Designing a small helical binder against a strand-rich avidin-family protein

The chemical problem here is a surface of mixed character. Tryptophans, leucines, valines and a phenylalanine give a binder greasy, partly aromatic ground, but threonines, serines and exposed backbone groups lie among them and need hydrogen-bonding partners. Charged residues sit around the edges. A binder must fill the greasy parts without stranding polar groups. The target is an avidin/streptavidin family protein from Aurantimonas, a family best known for binding biotin. The binder is a 92-residue minibinder built from three helices. Every structure and every verdict on binding below was computed, not measured in an experiment.

Target sequence: MMGIRLAACMVLLASPALAESAPDPSSIFPGKWWNERCSTIDLTVTETAPDQFEVGGTFTTGVGSGVGNSVPITGYVAGDLIAFSAALGATGSLTSWSGQHTLNGGEDVILTQWLLAANLSDDEDEKETLWRSLWTGSDNFKKTKPSDCK

Starting binder sequence: SLEKLENLEEEVDYLEKTTDNWDEVQDFNHFLHFYAANSTDEELLKLVKDLVKILVKYKVKGEPAEIFEENLNEWIKDIKEYIKEEIEKARQ

In the starting model, helix 2 of the binder did much of the work. Its Phe34 sat among target residues Phe59, Thr61, Val71, Leu88, Thr95 and Trp97, while His30 and His33 hydrogen-bonded to Thr95 and Ser93. Helix 3 met Trp135 through Val56 and Lys59. This design was the first template; each variant below changed two residues of the current template and was compared with it.

The first variant carried the substitutions Glu11→Gln, in helix 1, and Ser39→Leu, in the loop after helix 2. Glu11 had lightly touched the target's Val63 and Gly64, and Ser39 had grazed Ala90. The variant was much less likely to bind, by the model, and the template stayed as it was. No reliable placement emerged for the new side chains, so there are no new contacts to interpret. Gln11 lacks the negative charge of Glu, which may matter with the target's Arg37 nearby, but Leu39 could equally be responsible.

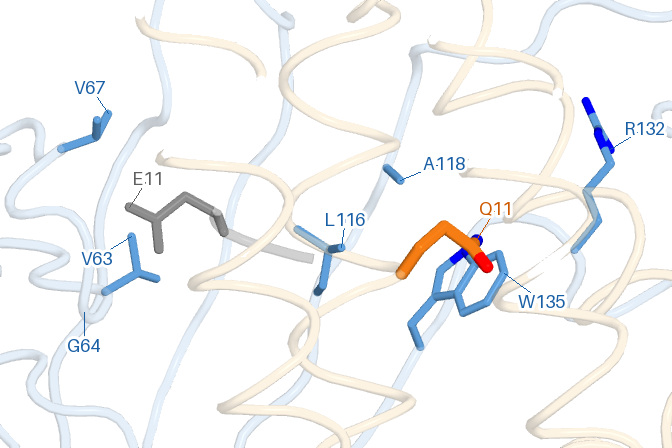
Glu11→Gln laid onto the earlier design's pose, with the old side chain in gray, the new one in orange and target residues including Val63, Gly64 and Trp135 in blue. These views use one predicted model apiece and draw its polar contacts as dashes; only those that persist from model to model count as bonds in the text.

Next came Tyr35→Phe, near the end of helix 2, with Val52→Thr in helix 3. Tyr35 had contributed a backbone hydrogen bond to Asn69, and Val52 had made slight contact with Leu120. Predicted binding was stronger, and this variant became the template. Phe35 kept the backbone bond and gained packing against Val63. Thr52 made light contacts with Ala118, Leu120, Ser133 and Trp135, a mixed neighborhood that may suit a side chain with both a methyl and a hydroxyl group. The two effects cannot be separated.

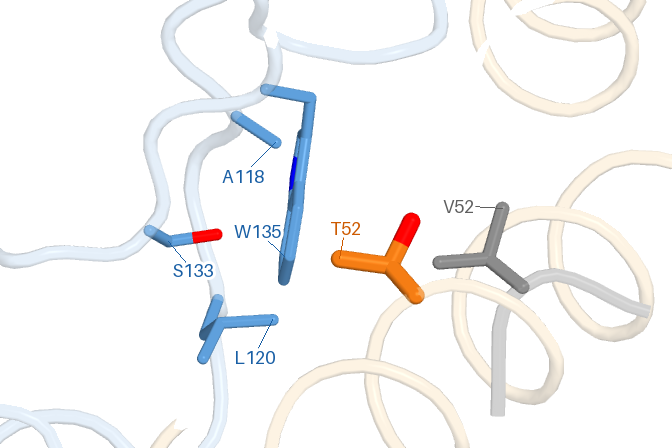
Val52→Thr beside target residues Ala118, Leu120, Ser133 and Trp135.

The next pair was Leu8→Phe in helix 1 and Lys59→Tyr in helix 3. Leu8 had only brushed Val63, and Lys59 had only brushed Trp135. Predicted affinity was about level with the template, which was kept. Phe8 found no lasting contact, whereas Tyr59 packed against Trp135, one aromatic ring meeting another. Elsewhere Lys53 lost its salt bridges to Asp122 and Asp125, and the partner of Arg37 switched from the binder's Asp27 to its Glu11. The aromatic gain may have been offset by the lost charge pairs.

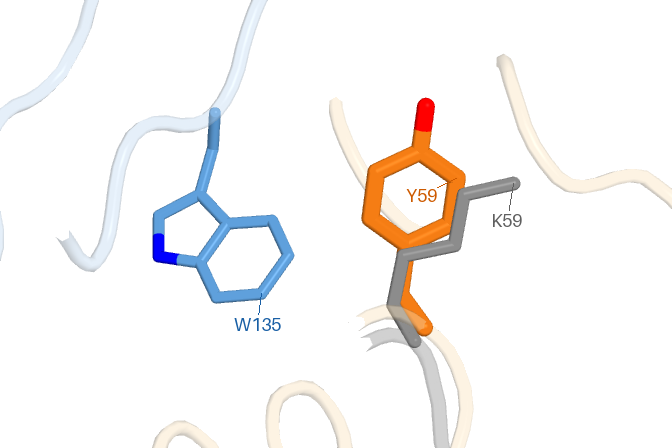
Lys59→Tyr beside target residue Trp135.

Glu10→Ala and Phe34→Tyr were then combined. Glu10, in helix 1, had touched Gly64 lightly; Phe34 filled the greasy pocket described above, also reaching Ala86, and its backbone bonded to Asn69. The variant ranked worse in the predictions and was dropped. Tyr34 gained a hydrogen bond to Thr95 but lost its packing on Val71, Ala86 and Thr95. One likely reason is that a hydroxyl group is poorly suited to a mostly nonpolar pocket. Ala10 lost its contact too, so position 34 may not carry all the blame.

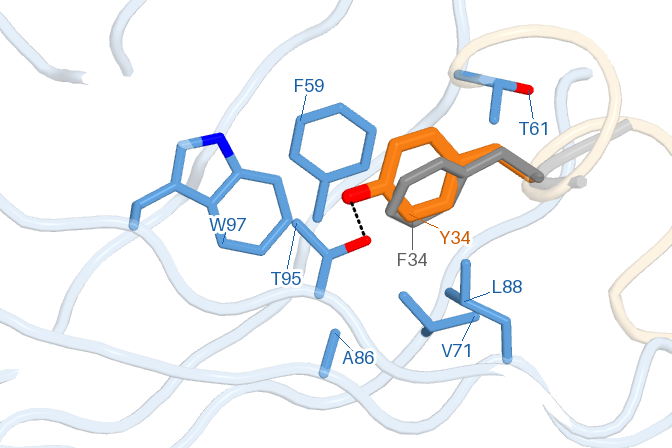
Phe34→Tyr among target residues Phe59, Thr61, Val71, Ala86, Leu88, Thr95 and Trp97.

Helix 1 was changed twice in the following variant, by Leu8→Ile and Glu11→Tyr. Leu8 still made only faint contact with Val63, while the side chain of Glu11 hydrogen-bonded to the backbone of Gly64 and packed on that residue. The result was computed to be strongly unfavorable, and the template was unchanged. Tyr11 packed on Val63 instead, Ile8 touched nothing steadily, and Asn7 lost its own packing on Val63. Losing the acid and its hydrogen bond probably hurt, though these contacts alone seem too few to explain so large a fall.

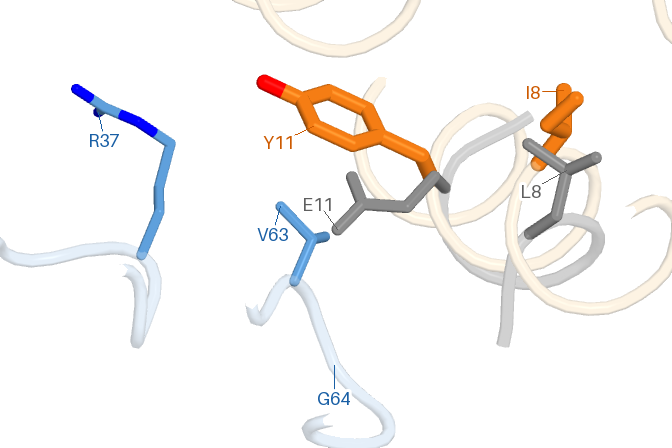
Glu11→Tyr and Leu8→Ile near target residues Arg37, Val63 and Gly64.

Two neighbors in helix 2 changed together next: Phe34→Ile and Phe35→Tyr, the second restoring the starting residue. Phe34 was still buried in its pocket, and Phe35 packed on Val63 with a backbone bond to Asn69. This variant was more likely to bind, by the model, and replaced the template. Ile34 held on to Phe59, Thr61, Val71, Leu88 and Trp97, as well as its backbone bond to Asn69. Tyr35 retained only light contact with Thr61 and Asn69. Meanwhile Glu11 formed a salt bridge with Arg37 and packed on Val63. A compact, wholly nonpolar side chain may fill the pocket with less crowding than a ring, but the reversal at position 35 came along with it.

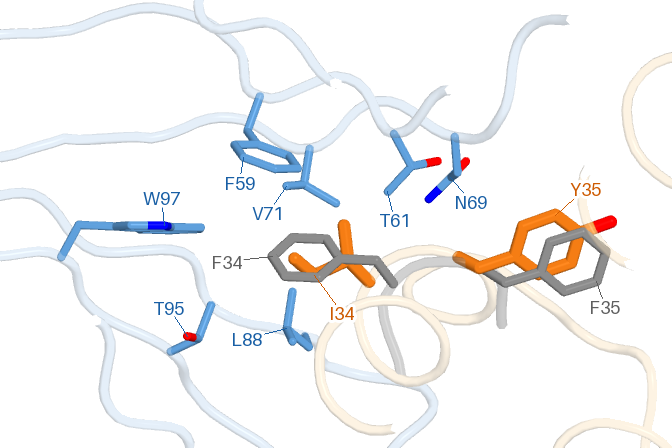
Phe34→Ile and Phe35→Tyr near target residues Phe59, Thr61, Asn69, Val71, Leu88, Thr95 and Trp97.

With Ile34 and Tyr35 now in the template, Ala36→Met in helix 2 was paired with Lys49→Tyr in helix 3. Ala36 had grazed Ala90 and Thr91, and Lys49 had no steady partner. Predicted binding was weaker, so the pair was not kept. Yet both new residues made more contact: Met36 packed on Ala90 and Thr91, and Tyr49 on Thr91, Leu120 and Ser121, with a hydrogen bond to the backbone of Thr91. Lys4 lost its hydrogen bond to Asn69, and His30 its packing on Thr95. The contacts do not settle the cause, but they do show that added contact is no guarantee of a better prediction.

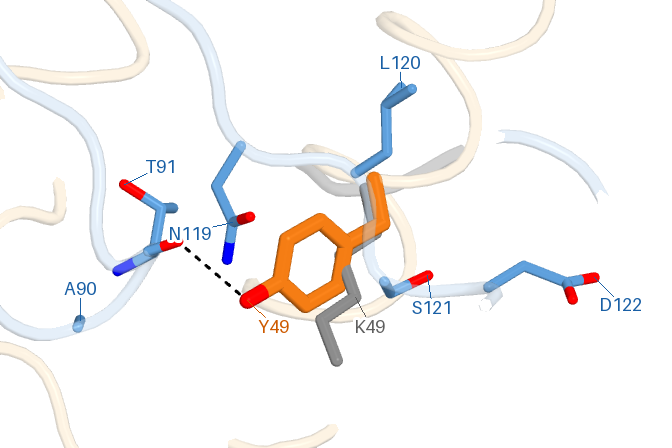
Lys49→Tyr near target residues Ala90, Thr91, Asn119, Leu120, Ser121 and Asp122.

Asn7→His and His33→Trp followed. Asn7 had packed on Val63 from helix 1; His33, in helix 2, had packed on Thr91 and Leu116 and hydrogen-bonded to Ser93. The model ranked this variant below the template, which stayed in place. His7 moved its packing to Gly62. Trp33 spread over Thr91, Ser93, Leu116, Ala118 and Leu120, but the bond to Ser93 disappeared, as did the backbone bond between Ala37 and Ala90. The bulk of Trp may have disturbed the surrounding fit, although His7 could have contributed.

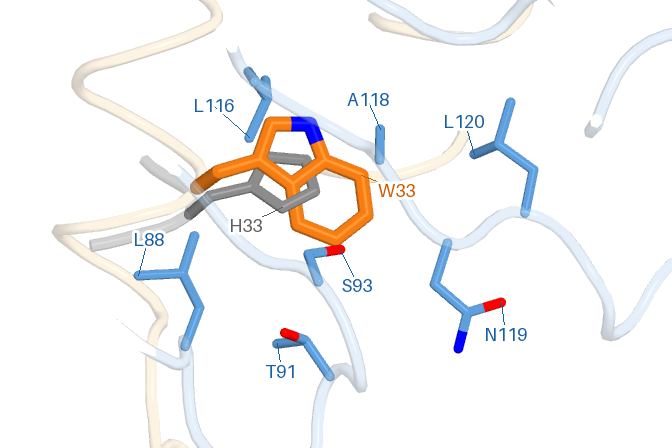
His33→Trp near target residues Leu88, Thr91, Ser93, Leu116, Ala118, Asn119 and Leu120.

Then Tyr35→Trp was joined by Leu55→Ala in helix 3. Tyr35 had only light contact with Thr61 and Asn69, while Leu55 packed on Trp135. Predicted affinity barely moved, and the template was retained. Trp35 touched the same two residues just as lightly, and Ala55 still packed on Trp135. Since the local contacts hardly changed, a level result is unsurprising.

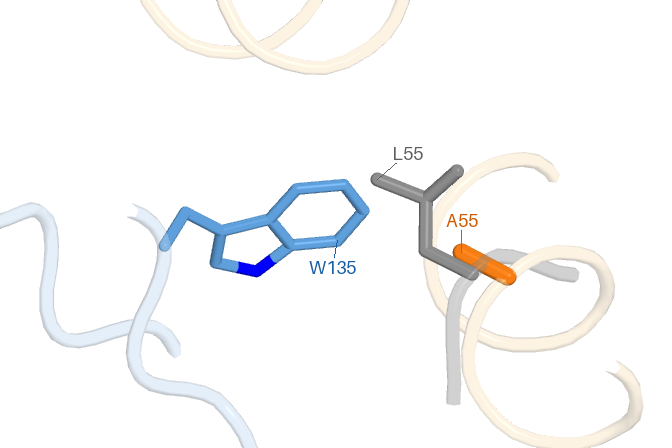
Leu55→Ala beside target residue Trp135.

Ala37→Thr, in the loop after helix 2, was tested with Lys53→Asn in helix 3. Ala37 packed on Leu88 and shared a backbone bond with Ala90; Lys53 formed a salt bridge with Asp123. The change was computed to be unfavorable, and neither substitution was carried forward. Thr37 actually gained packing on Val71 and a side-chain hydrogen bond to the backbone of Gly89. Asn53 is uncharged and merely touched Ser121. The lost charge pair is the likelier reason, though no variant tested it alone.

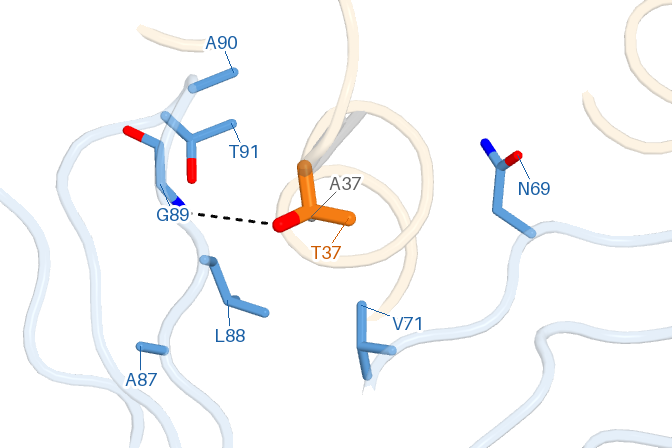
Ala37→Thr near target residues Asn69, Val71, Ala87, Leu88, Gly89, Ala90 and Thr91.

Two helix 2 positions changed in the next variant, His30→Tyr and Tyr35→Ile. His30 hydrogen-bonded to Thr95 and packed on Thr95, Trp97, Trp114 and Leu116, whereas Tyr35 made only light contact. The variant was less likely to bind, by the model, and was set aside. Tyr30 exchanged its bond to Thr95 for bonds to Trp97 and Asp139, and it no longer packed on Leu116. Ile35 packed on Val63. Ile34 also lost its contact with Trp97, so the larger ring at position 30 may have disturbed its surroundings.

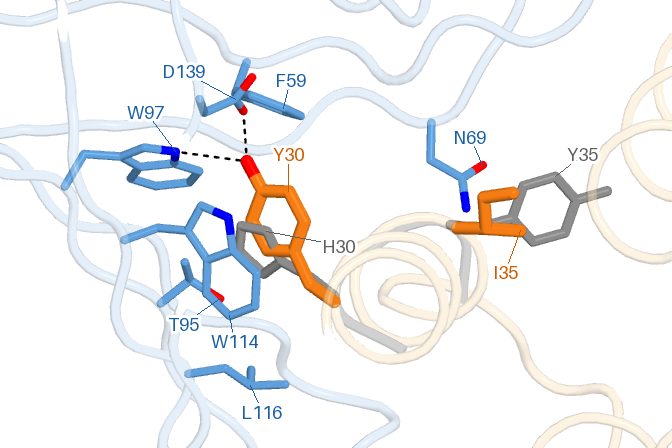
His30→Tyr and Tyr35→Ile near target residues Phe59, Asn69, Thr95, Trp97, Trp114, Leu116 and Asp139.

Glu3→Ala in helix 1 and Asp27→His in helix 2 each replaced an acid. Glu3 had touched Val67 lightly, and Asp27 had light contact with Trp114, Gly137 and Ser138. Predicted binding was essentially unchanged, and the template remained. Ala3 packed on Val67, and His27 packed on Arg37. Neither acid had been in a salt bridge in this template, which may be why replacing them cost little.

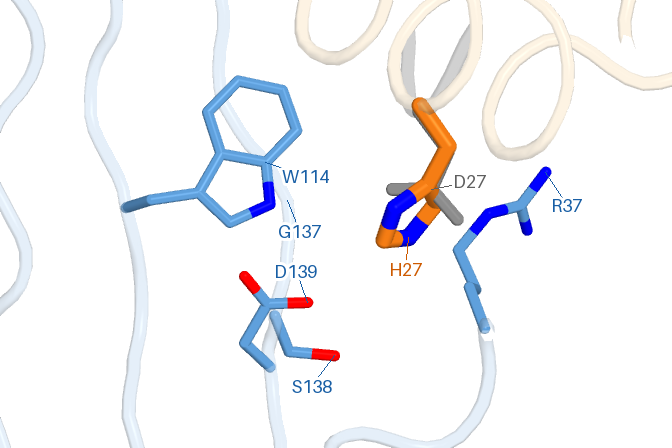
Asp27→His near target residues Arg37, Trp114, Gly137, Ser138 and Asp139.

Position 33 was revisited with His33→Tyr, alongside Glu10→Tyr. His33 made the contacts already described, including its bond to Ser93; Glu10 packed on Val63 and hydrogen-bonded to Ser65. The variant ranked about even with the template in the predictions and did not replace it. Tyr33 packed on Thr91, Ser93, Leu116 and Ala118, and Tyr10 kept Val63, but both old hydrogen bonds were lost. Extra packing may have compensated for them. Because Tyr33 also lacked the Ser93 bond, that loss alone is a weak explanation for the poorer result with Trp33.

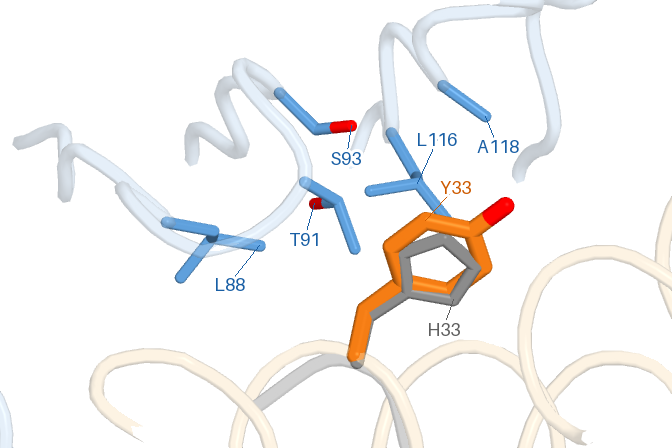
His33→Tyr near target residues Leu88, Thr91, Ser93, Leu116 and Ala118.

Lys4→Gln in helix 1 came with Gln26→Leu at the start of the helix 2 contact surface. Lys4 packed on Gly68 and Asn69 and hydrogen-bonded to Asn69. Gln26 packed on Trp114 and bonded through its side chain to the backbone of Thr136. No clear change in predicted affinity resulted, and the template was kept. Gln4 made only light contacts, while Leu26 packed on both Trp114 and Trp135. Here greasy contact may have made up for lost hydrogen bonds.

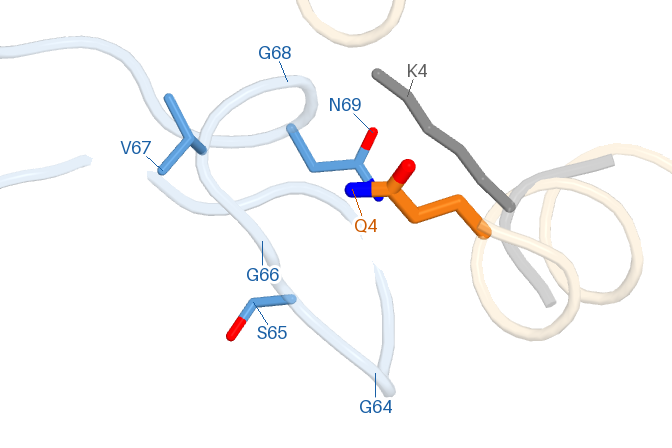
Lys4→Gln near target residues Gly64, Ser65, Gly66, Val67, Gly68 and Asn69.

The last variant joined Ile34→Leu with Val56→Asp in helix 3. Ile34 occupied the pocket, and Val56 packed on Leu120 and Trp135. By the model, the variant was neither better nor worse to any clear degree, so the template stood. Leu34 kept Phe59, Leu88, Trp97 and the backbone bond to Asn69, but not its packing on Thr61 and Val71. Asp56 still packed on Leu120 and Trp135, despite lying near the like-charged Glu126. Leu and Ile are both nonpolar and similar in size, which fits a small effect.

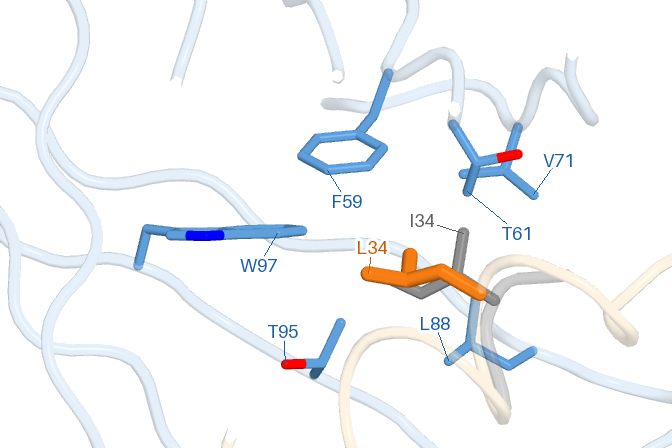
Ile34→Leu among target residues Phe59, Thr61, Val71, Leu88, Thr95 and Trp97.

The best design overall was therefore the template set by Phe34→Ile and Phe35→Tyr. It differs from the starting binder at two positions, Thr52 and Ile34, since position 35 returned to Tyr, and it is predicted to bind far better than the start.

Final binder sequence: SLEKLENLEEEVDYLEKTTDNWDEVQDFNHFLHIYAANSTDEELLKLVKDLTKILVKYKVKGEPAEIFEENLNEWIKDIKEYIKEEIEKARQ

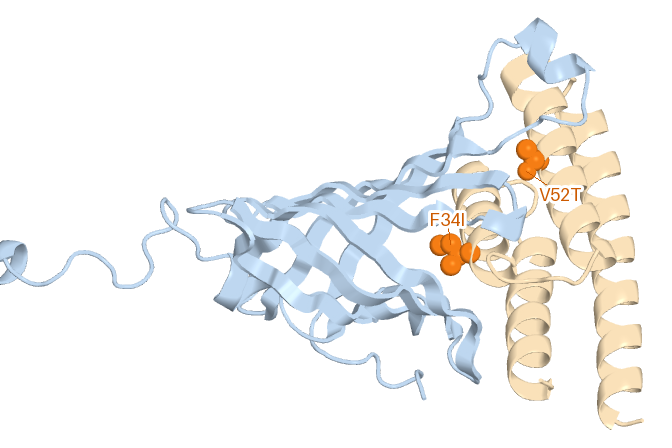
The whole final complex, with the target in pale blue, the binder in pale orange and the side chains that differ from the start as orange spheres.

What this target wants, as far as the predictions go, is a nonpolar side chain at binder position 34, set among Phe59, Leu88 and Trp97. Ile and Leu gave similar results there, while Tyr appeared in a weaker pair. Position 30 favors His, which reaches Thr95 and the tryptophans. Position 33 accepted His or Tyr, but Trp came with a poorer ranking. Glu is the safest choice at position 11, near Arg37 and Gly64, because both variants that replaced it fell sharply. Lys at position 53 is worth keeping opposite the target's acids, and Thr at position 52 arrived with an improvement. Positions 35, 55 and 59 look more tolerant: 35 took Tyr, Phe or Trp without a predicted loss, 55 took Ala, and 59 took Tyr against Trp135. The predictions favor avoiding a polar group in the position 34 pocket, loss of charge at 11 or 53, and bulk added merely for more contact. Since every variant changed two residues, these remain leanings, and a level result may hide one gain canceling one loss.